Researcher: A phenylalanine on one of the target's helices stands out at this site. The target is an NADH-dependent FMN reductase from Shouchella: MGKTVFIYGGNSKQSRLIGLWQKASSVFAEYGEKVETIFVHELPGNDLLAANPKSEAVQQAKQKVEQASTIVVFTPIYKASFSGILKTFLDLLPQKACSEKIVLPIAIGGTFGHLLAIDYALKPVLAALGATTILSGVFVLDQDVKQEESGTYVLMEQANERLEQQVRIAQKTAQSAFITN

The starting design is a 74-residue minibinder: GDDDDDDDLSEEQEELFFRLAEALLRERIRELRRVERNNGGSEAGEIEAEDLRANIRQDSAFLARFEERRRRRR

Modeller: All the structures and binding effects we discuss are computed, and none is measured. Substitutions are always in the binder, and their contact partners belong to the target.

Researcher: Take Asp4→Met, Phe18→Leu and Ile47→Phe. Loop residue Asp4 lies near the like-charged Asp142, Phe18 in helix 1 touches Phe112, and Ile47 in helix 2 rests against Lys172 and Thr173.

Modeller: Predicted affinity is lower, so the start remains our reference. Met4 and Leu18 have no stable partners, and Phe47 trades Thr173 for Ser176. Losing the aromatic contact with Phe112 may contribute.

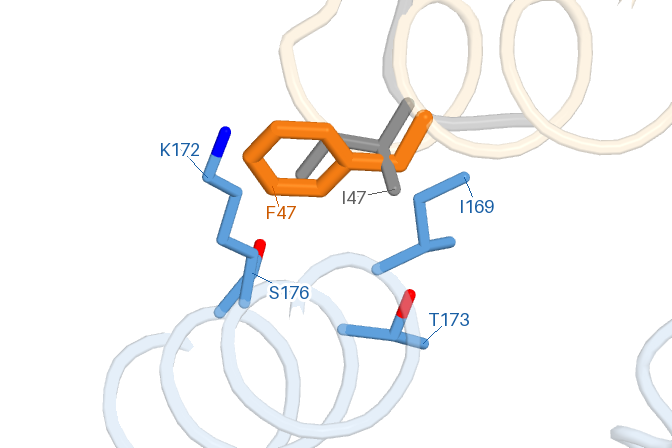
Ile47→Phe, with the old side chain gray, the new one orange, and target Ile169, Lys172, Thr173 and Ser176 blue. Here and below, any dashes link polar atoms that lie close in one sampled model; the text counts only contacts that most of the models share.

Researcher: What about Glu43→Asn with Glu50→Tyr, in helix 2? Glu43 grazes Ser176, while Glu50 lies against Ile169 and forms a salt bridge with Lys172.

Modeller: That mutant is far inferior by the score. Asn43 still grazes Ser176. Tyr50 keeps Ile169 and hydrogen-bonds to Gln165, which probably cannot replace the charge pair. Contacts with target Phe112, Leu135 and Phe139 also drop away elsewhere.

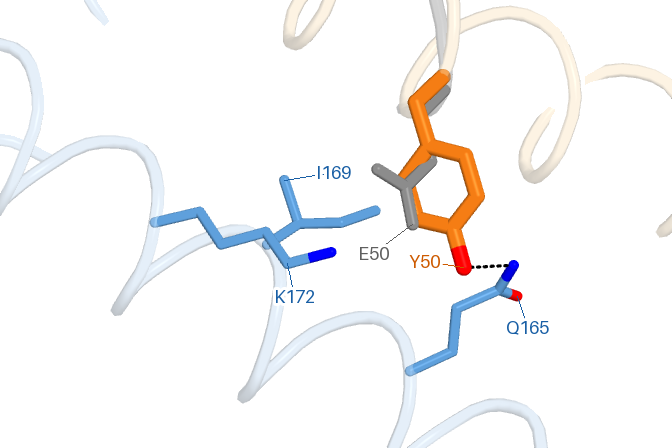
Glu50→Tyr beside target Gln165, Ile169 and Lys172.

Researcher: And Glu43→Tyr with Ile47→Tyr, at the positions facing Ser176, Lys172 and Thr173?

Modeller: It is inferior by the score. Tyr43 only brushes Ser176, and Tyr47 exchanges Thr173 for Ser176, as phenylalanine did. An aromatic ring may be too bulky to settle beside Thr173.

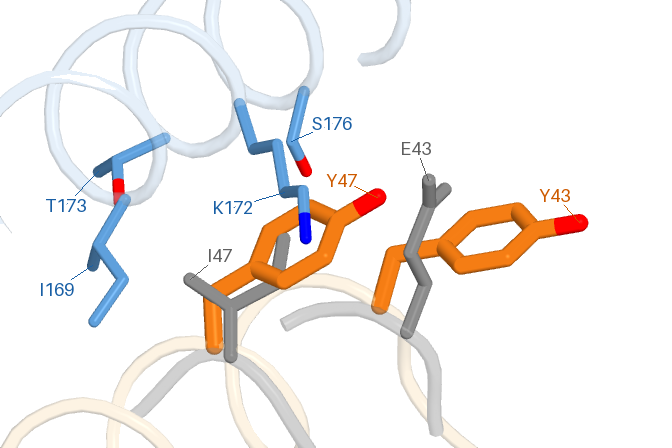
Ile47→Tyr and Glu43→Tyr near target Lys172, Thr173 and Ser176.

Researcher: How do Asp3→Thr and Asp7→Asn fare? In the loop, Asp3 skims Ser15 and Tyr78, and Asp7 skims Ile77 and His114.

Modeller: Predicted affinity is about the same, and the reference stands. Thr3 meets Ile108 and hydrogen-bonds to Asp142, while Asn7 leans on His114. These added contacts bring no evident benefit.

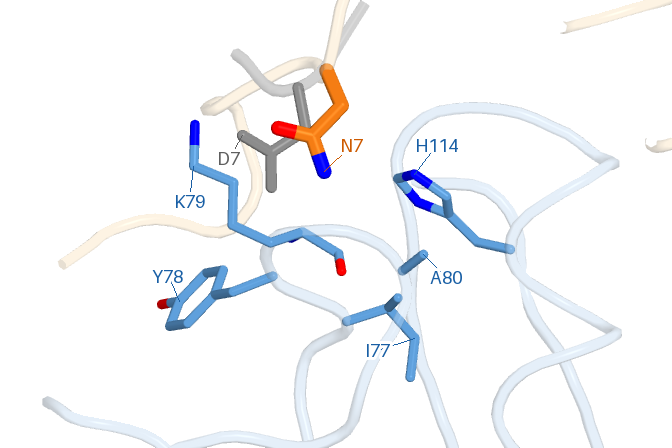
Asp7→Asn with target Ile77, Tyr78 and His114.

Researcher: Consider Asp51→Asn, Asp59→His and Arg65→His in helix 2. Asp51 sits against Leu135, Ser136 and Ile169, hydrogen-bonding to Ser136 and Gln166. Asp59 touches Leu115, and Arg65 pairs with Asp144.

Modeller: Together they give lower predicted affinity. Asn51 preserves the hydrogen bonds and His59 keeps Leu115, but His65 leaves Asp144 for Phe112. The broken salt bridge is one plausible cause.

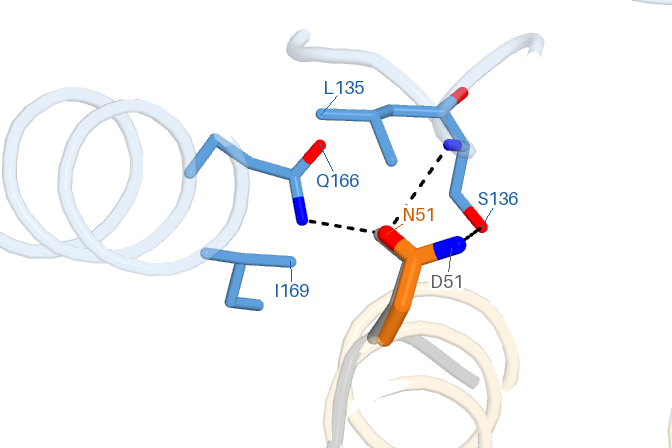
Asp51→Asn among target Leu135, Ser136, Gln166 and Ile169.

Researcher: What of Asp59→Leu and Phe66→Met, where the old residues touch Leu115 and Phe112 respectively?

Modeller: The mutant is level with the reference and is not kept. Both partners are retained, but the binder shifts, parting its Leu9 from Thr111 and its Phe18 from Phe112. That may cancel any hydrophobic gain.

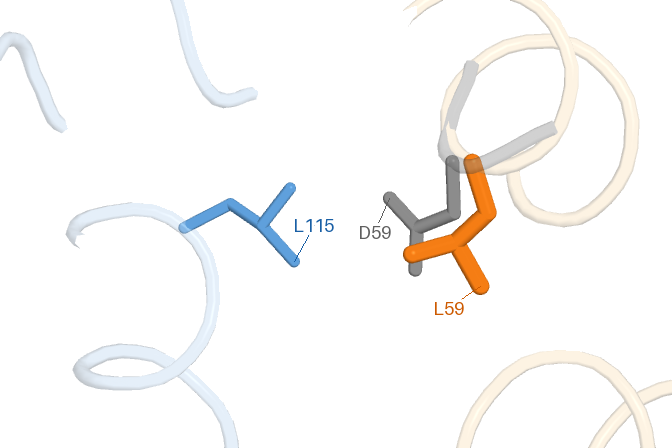
Asp59→Leu beside target Leu115.

Researcher: Then Leu9→Tyr in the loop and Phe17→Trp in helix 1? Leu9 contacts Thr111, and Phe17 contacts Ala80, Gly113 and Leu116.

Modeller: Predicted affinity is higher, and this becomes the reference. Tyr9 stays on Thr111. Trp17 gives up Ala80 but spans Thr111, Gly113, His114 and Leu116, and binder Leu63 reaches Phe112. The larger rings probably cover this surface more fully, though either substitution could be responsible.

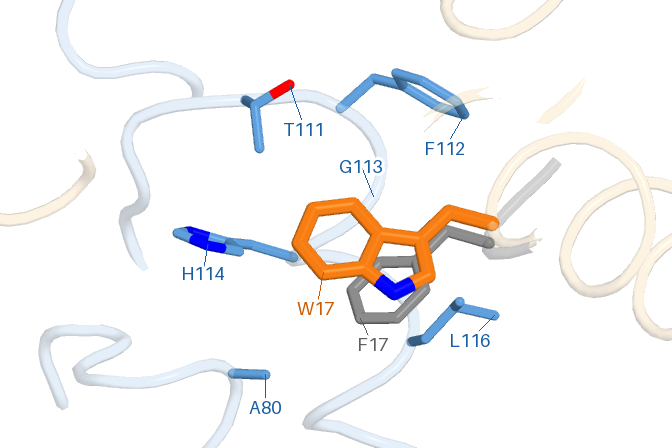
Phe17→Trp with target Thr111, Gly113, His114 and Leu116.

Researcher: What happens with Leu20→Val and Ile47→Thr? Leu20, in helix 1, touches Leu116, and Ile47 still meets Lys172 and Thr173.

Modeller: The score hardly moves, so neither is adopted. Val20 keeps Leu116, Thr47 keeps only Thr173, and binder Leu24 gains Tyr120. Threonine branches like isoleucine and may fit where rings do not.

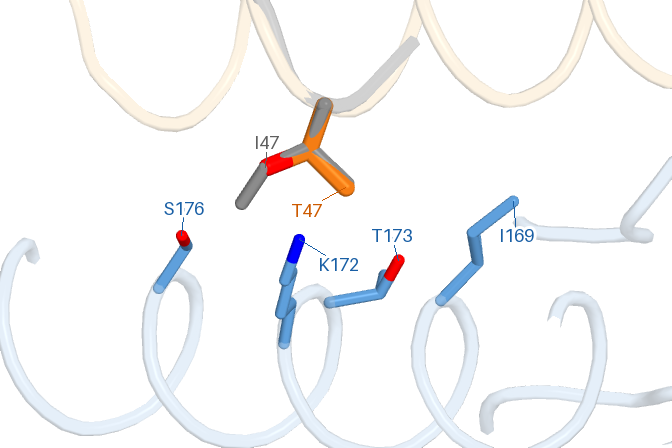
Ile47→Thr near target Lys172 and Thr173.

Researcher: Suppose we combine Asp5→Asn, Glu50→Arg and Arg65→Lys. Loop residue Asp5 brushes Ile77, Tyr78 and Lys79, and the others bridge to Lys172 and Asp144.

Modeller: This is inferior by the score. Arg50 retains Ile169 but puts positive charge beside Lys172, while Asn5 and Lys65 find no lasting partner. Losing both salt bridges probably matters, and keeping a positive charge at 65 does not preserve the pairing here.

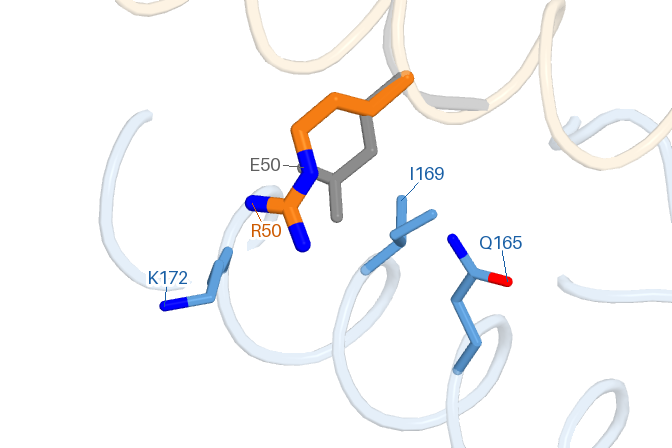
Glu50→Arg beside target Gln165, Ile169 and Lys172.

Researcher: And Ala54→Glu with Arg65→Gln? The backbone of Ala54, in helix 2, hydrogen-bonds to Arg162, and Arg65 pairs with Asp144.

Modeller: Predicted affinity is far lower. Glu54 presses against Gln165 and Gln166, Gln65 has no steady contact, and helix 2 loses some packing against target Leu115 and Phe139. A longer side chain at 54 may unsettle the helix, compounding the missing salt bridge.

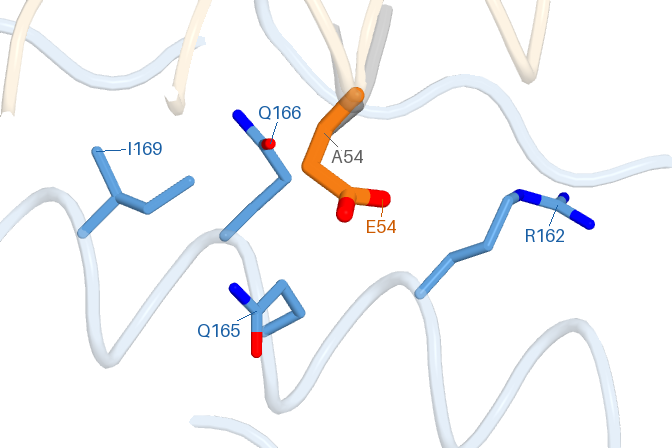
Ala54→Glu with target Arg162, Gln165 and Gln166.

Researcher: How about Leu20→Met, Arg28→Lys and Arg57→Lys? Leu20 touches Leu116. Arg28, in helix 1, bridges to Asp119 but lies near Lys123, and Arg57, in helix 2, grazes Gln165.

Modeller: The mutant is superior by the score, and all three enter the reference. Met20 reaches both Leu116 and Tyr120, and binder Leu24 also gains Tyr120. Lys28 holds Asp119 without approaching Lys123, while Lys57 has no regular partner. Broader packing and less repulsion could both help.

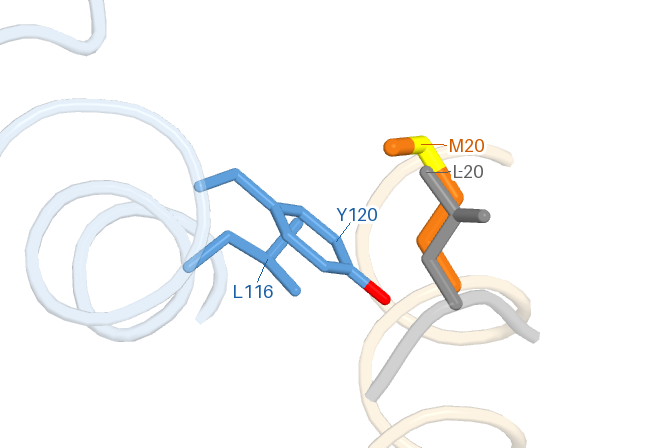
Leu20→Met beside target Leu116 and Tyr120.

Researcher: What do Asp2→Asn and Asp5→Ala do in the loop? Asp2 skims Gln14 and Ser15, and Asp5 now has no stable contact.

Modeller: They leave predicted affinity essentially unchanged and are not carried forward. Asn2 meets Tyr78, and Ala5 stays free. These loop charges seem to matter little.

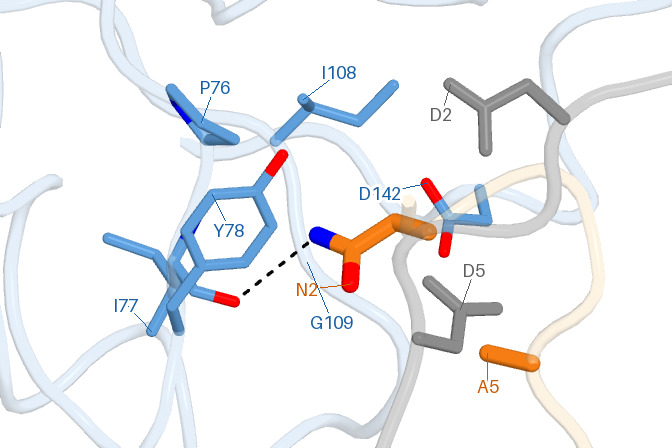
Asp2→Asn and Asp5→Ala, with the old binder overlaid on the new pose, near target Ile77, Tyr78 and Asp142.

Researcher: Take Trp17→Phe, Lys28→Arg and Glu43→Pro. Trp17 covers Thr111, Gly113, His114 and Leu116, Lys28 pairs with Asp119, and Glu43 brushes Ser176.

Modeller: Predicted affinity is lower. Phe17 gains Phe112 but loses Thr111 and His114, Arg28 keeps its bridge but again nears Lys123, and Pro43 makes no steady contact. This fits a preference for Trp17 and Lys28, although proline could also disturb helix 2.

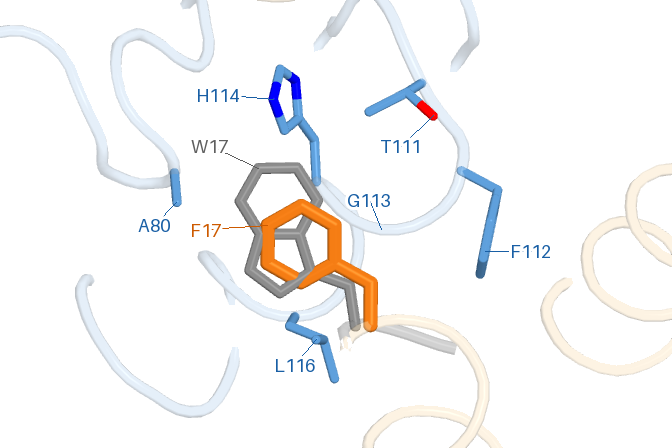
Trp17→Phe with target Thr111, Phe112, His114 and Leu116.

Researcher: What about Ala21→Val, Asn55→Tyr and Phe62→Met? Ala21, in helix 1, grazes Leu116. In helix 2, Asn55 touches Ser136, and Phe62 sits against Leu115, Phe139 and Leu141.

Modeller: It roughly ties with the reference, which stays. Val21 reaches Phe112, Leu115 and Leu116, Tyr55 adds a hydrogen bond to Asp119, and Met62 keeps the same partners. The gains may be offset as binder Leu24 loses Tyr120 and binder Lys28 approaches Lys123.

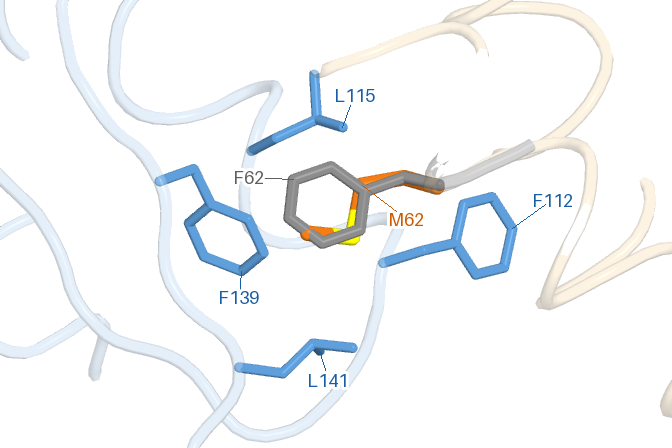
Phe62→Met among target Phe112, Leu115, Phe139 and Leu141.

Researcher: And Phe62→Met, on that same patch, paired with Ala44→Arg in helix 2, where alanine skims Ser176?

Modeller: There is no clear difference by the score. Arg44 only brushes Ser176 and Ala177. Met62 keeps the patch and adds Phe112, while binder Asp59 loses Leu115. Methionine seems a workable hydrophobic replacement, but the reference is retained.

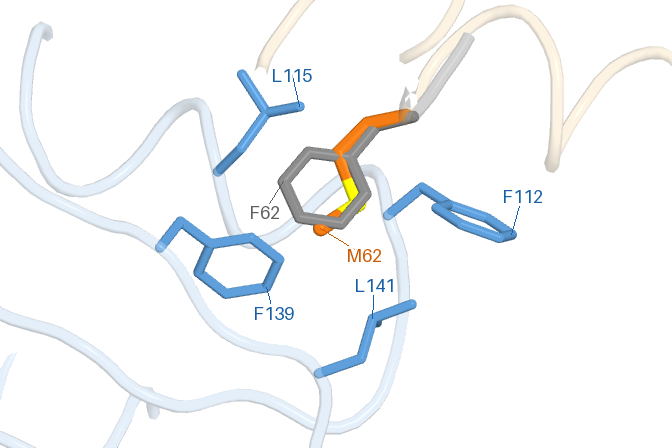
Phe62→Met beside target Phe112, Leu115, Phe139 and Leu141.

Researcher: Which design is best overall?

Modeller: The one carrying Leu9→Tyr, Phe17→Trp, Leu20→Met, Arg28→Lys and Arg57→Lys. Its predicted affinity is far higher than the start's, and its interface is modelled with confidence. Its sequence is: GDDDDDDDYSEEQEELWFRMAEALLREKIRELRRVERNNGGSEAGEIEAEDLRANIKQDSAFLARFEERRRRRR

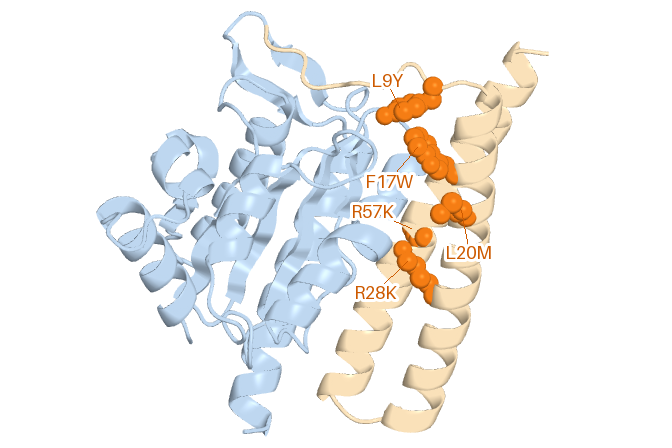
The final complex, with the target pale blue, the binder pale orange and side chains that differ from the start as orange spheres.

Researcher: So what does this target want from a binder?

Modeller: Substitutions come in groups here, so individual roles are inferred. The predictions favor large aromatics at binder positions 9 and 17, where Tyr9 hydrogen-bonds to His114 and Trp17 covers the surface around it. They also favor Phe18 against Phe112, Met20 and Leu24 against Tyr120, and Lys28 paired with Asp119.

Along helix 2, they favor keeping the salt bridges from Glu50 to Lys172 and from Arg65 to Asp144. Between these, binder Asp51 and Gln58 supply hydrogen bonds, and position 62 accepts phenylalanine or methionine against Leu115, Phe139 and Leu141. Position 47 appears to suit a compact branched residue, and 54 a small one.

The predictions argue against aromatics at 47, breaking either of those salt bridges, or placing positive charge close to target Lys172 and perhaps Lys123. Extra contacts from the binder's acidic N-terminal loop bring no predicted gain.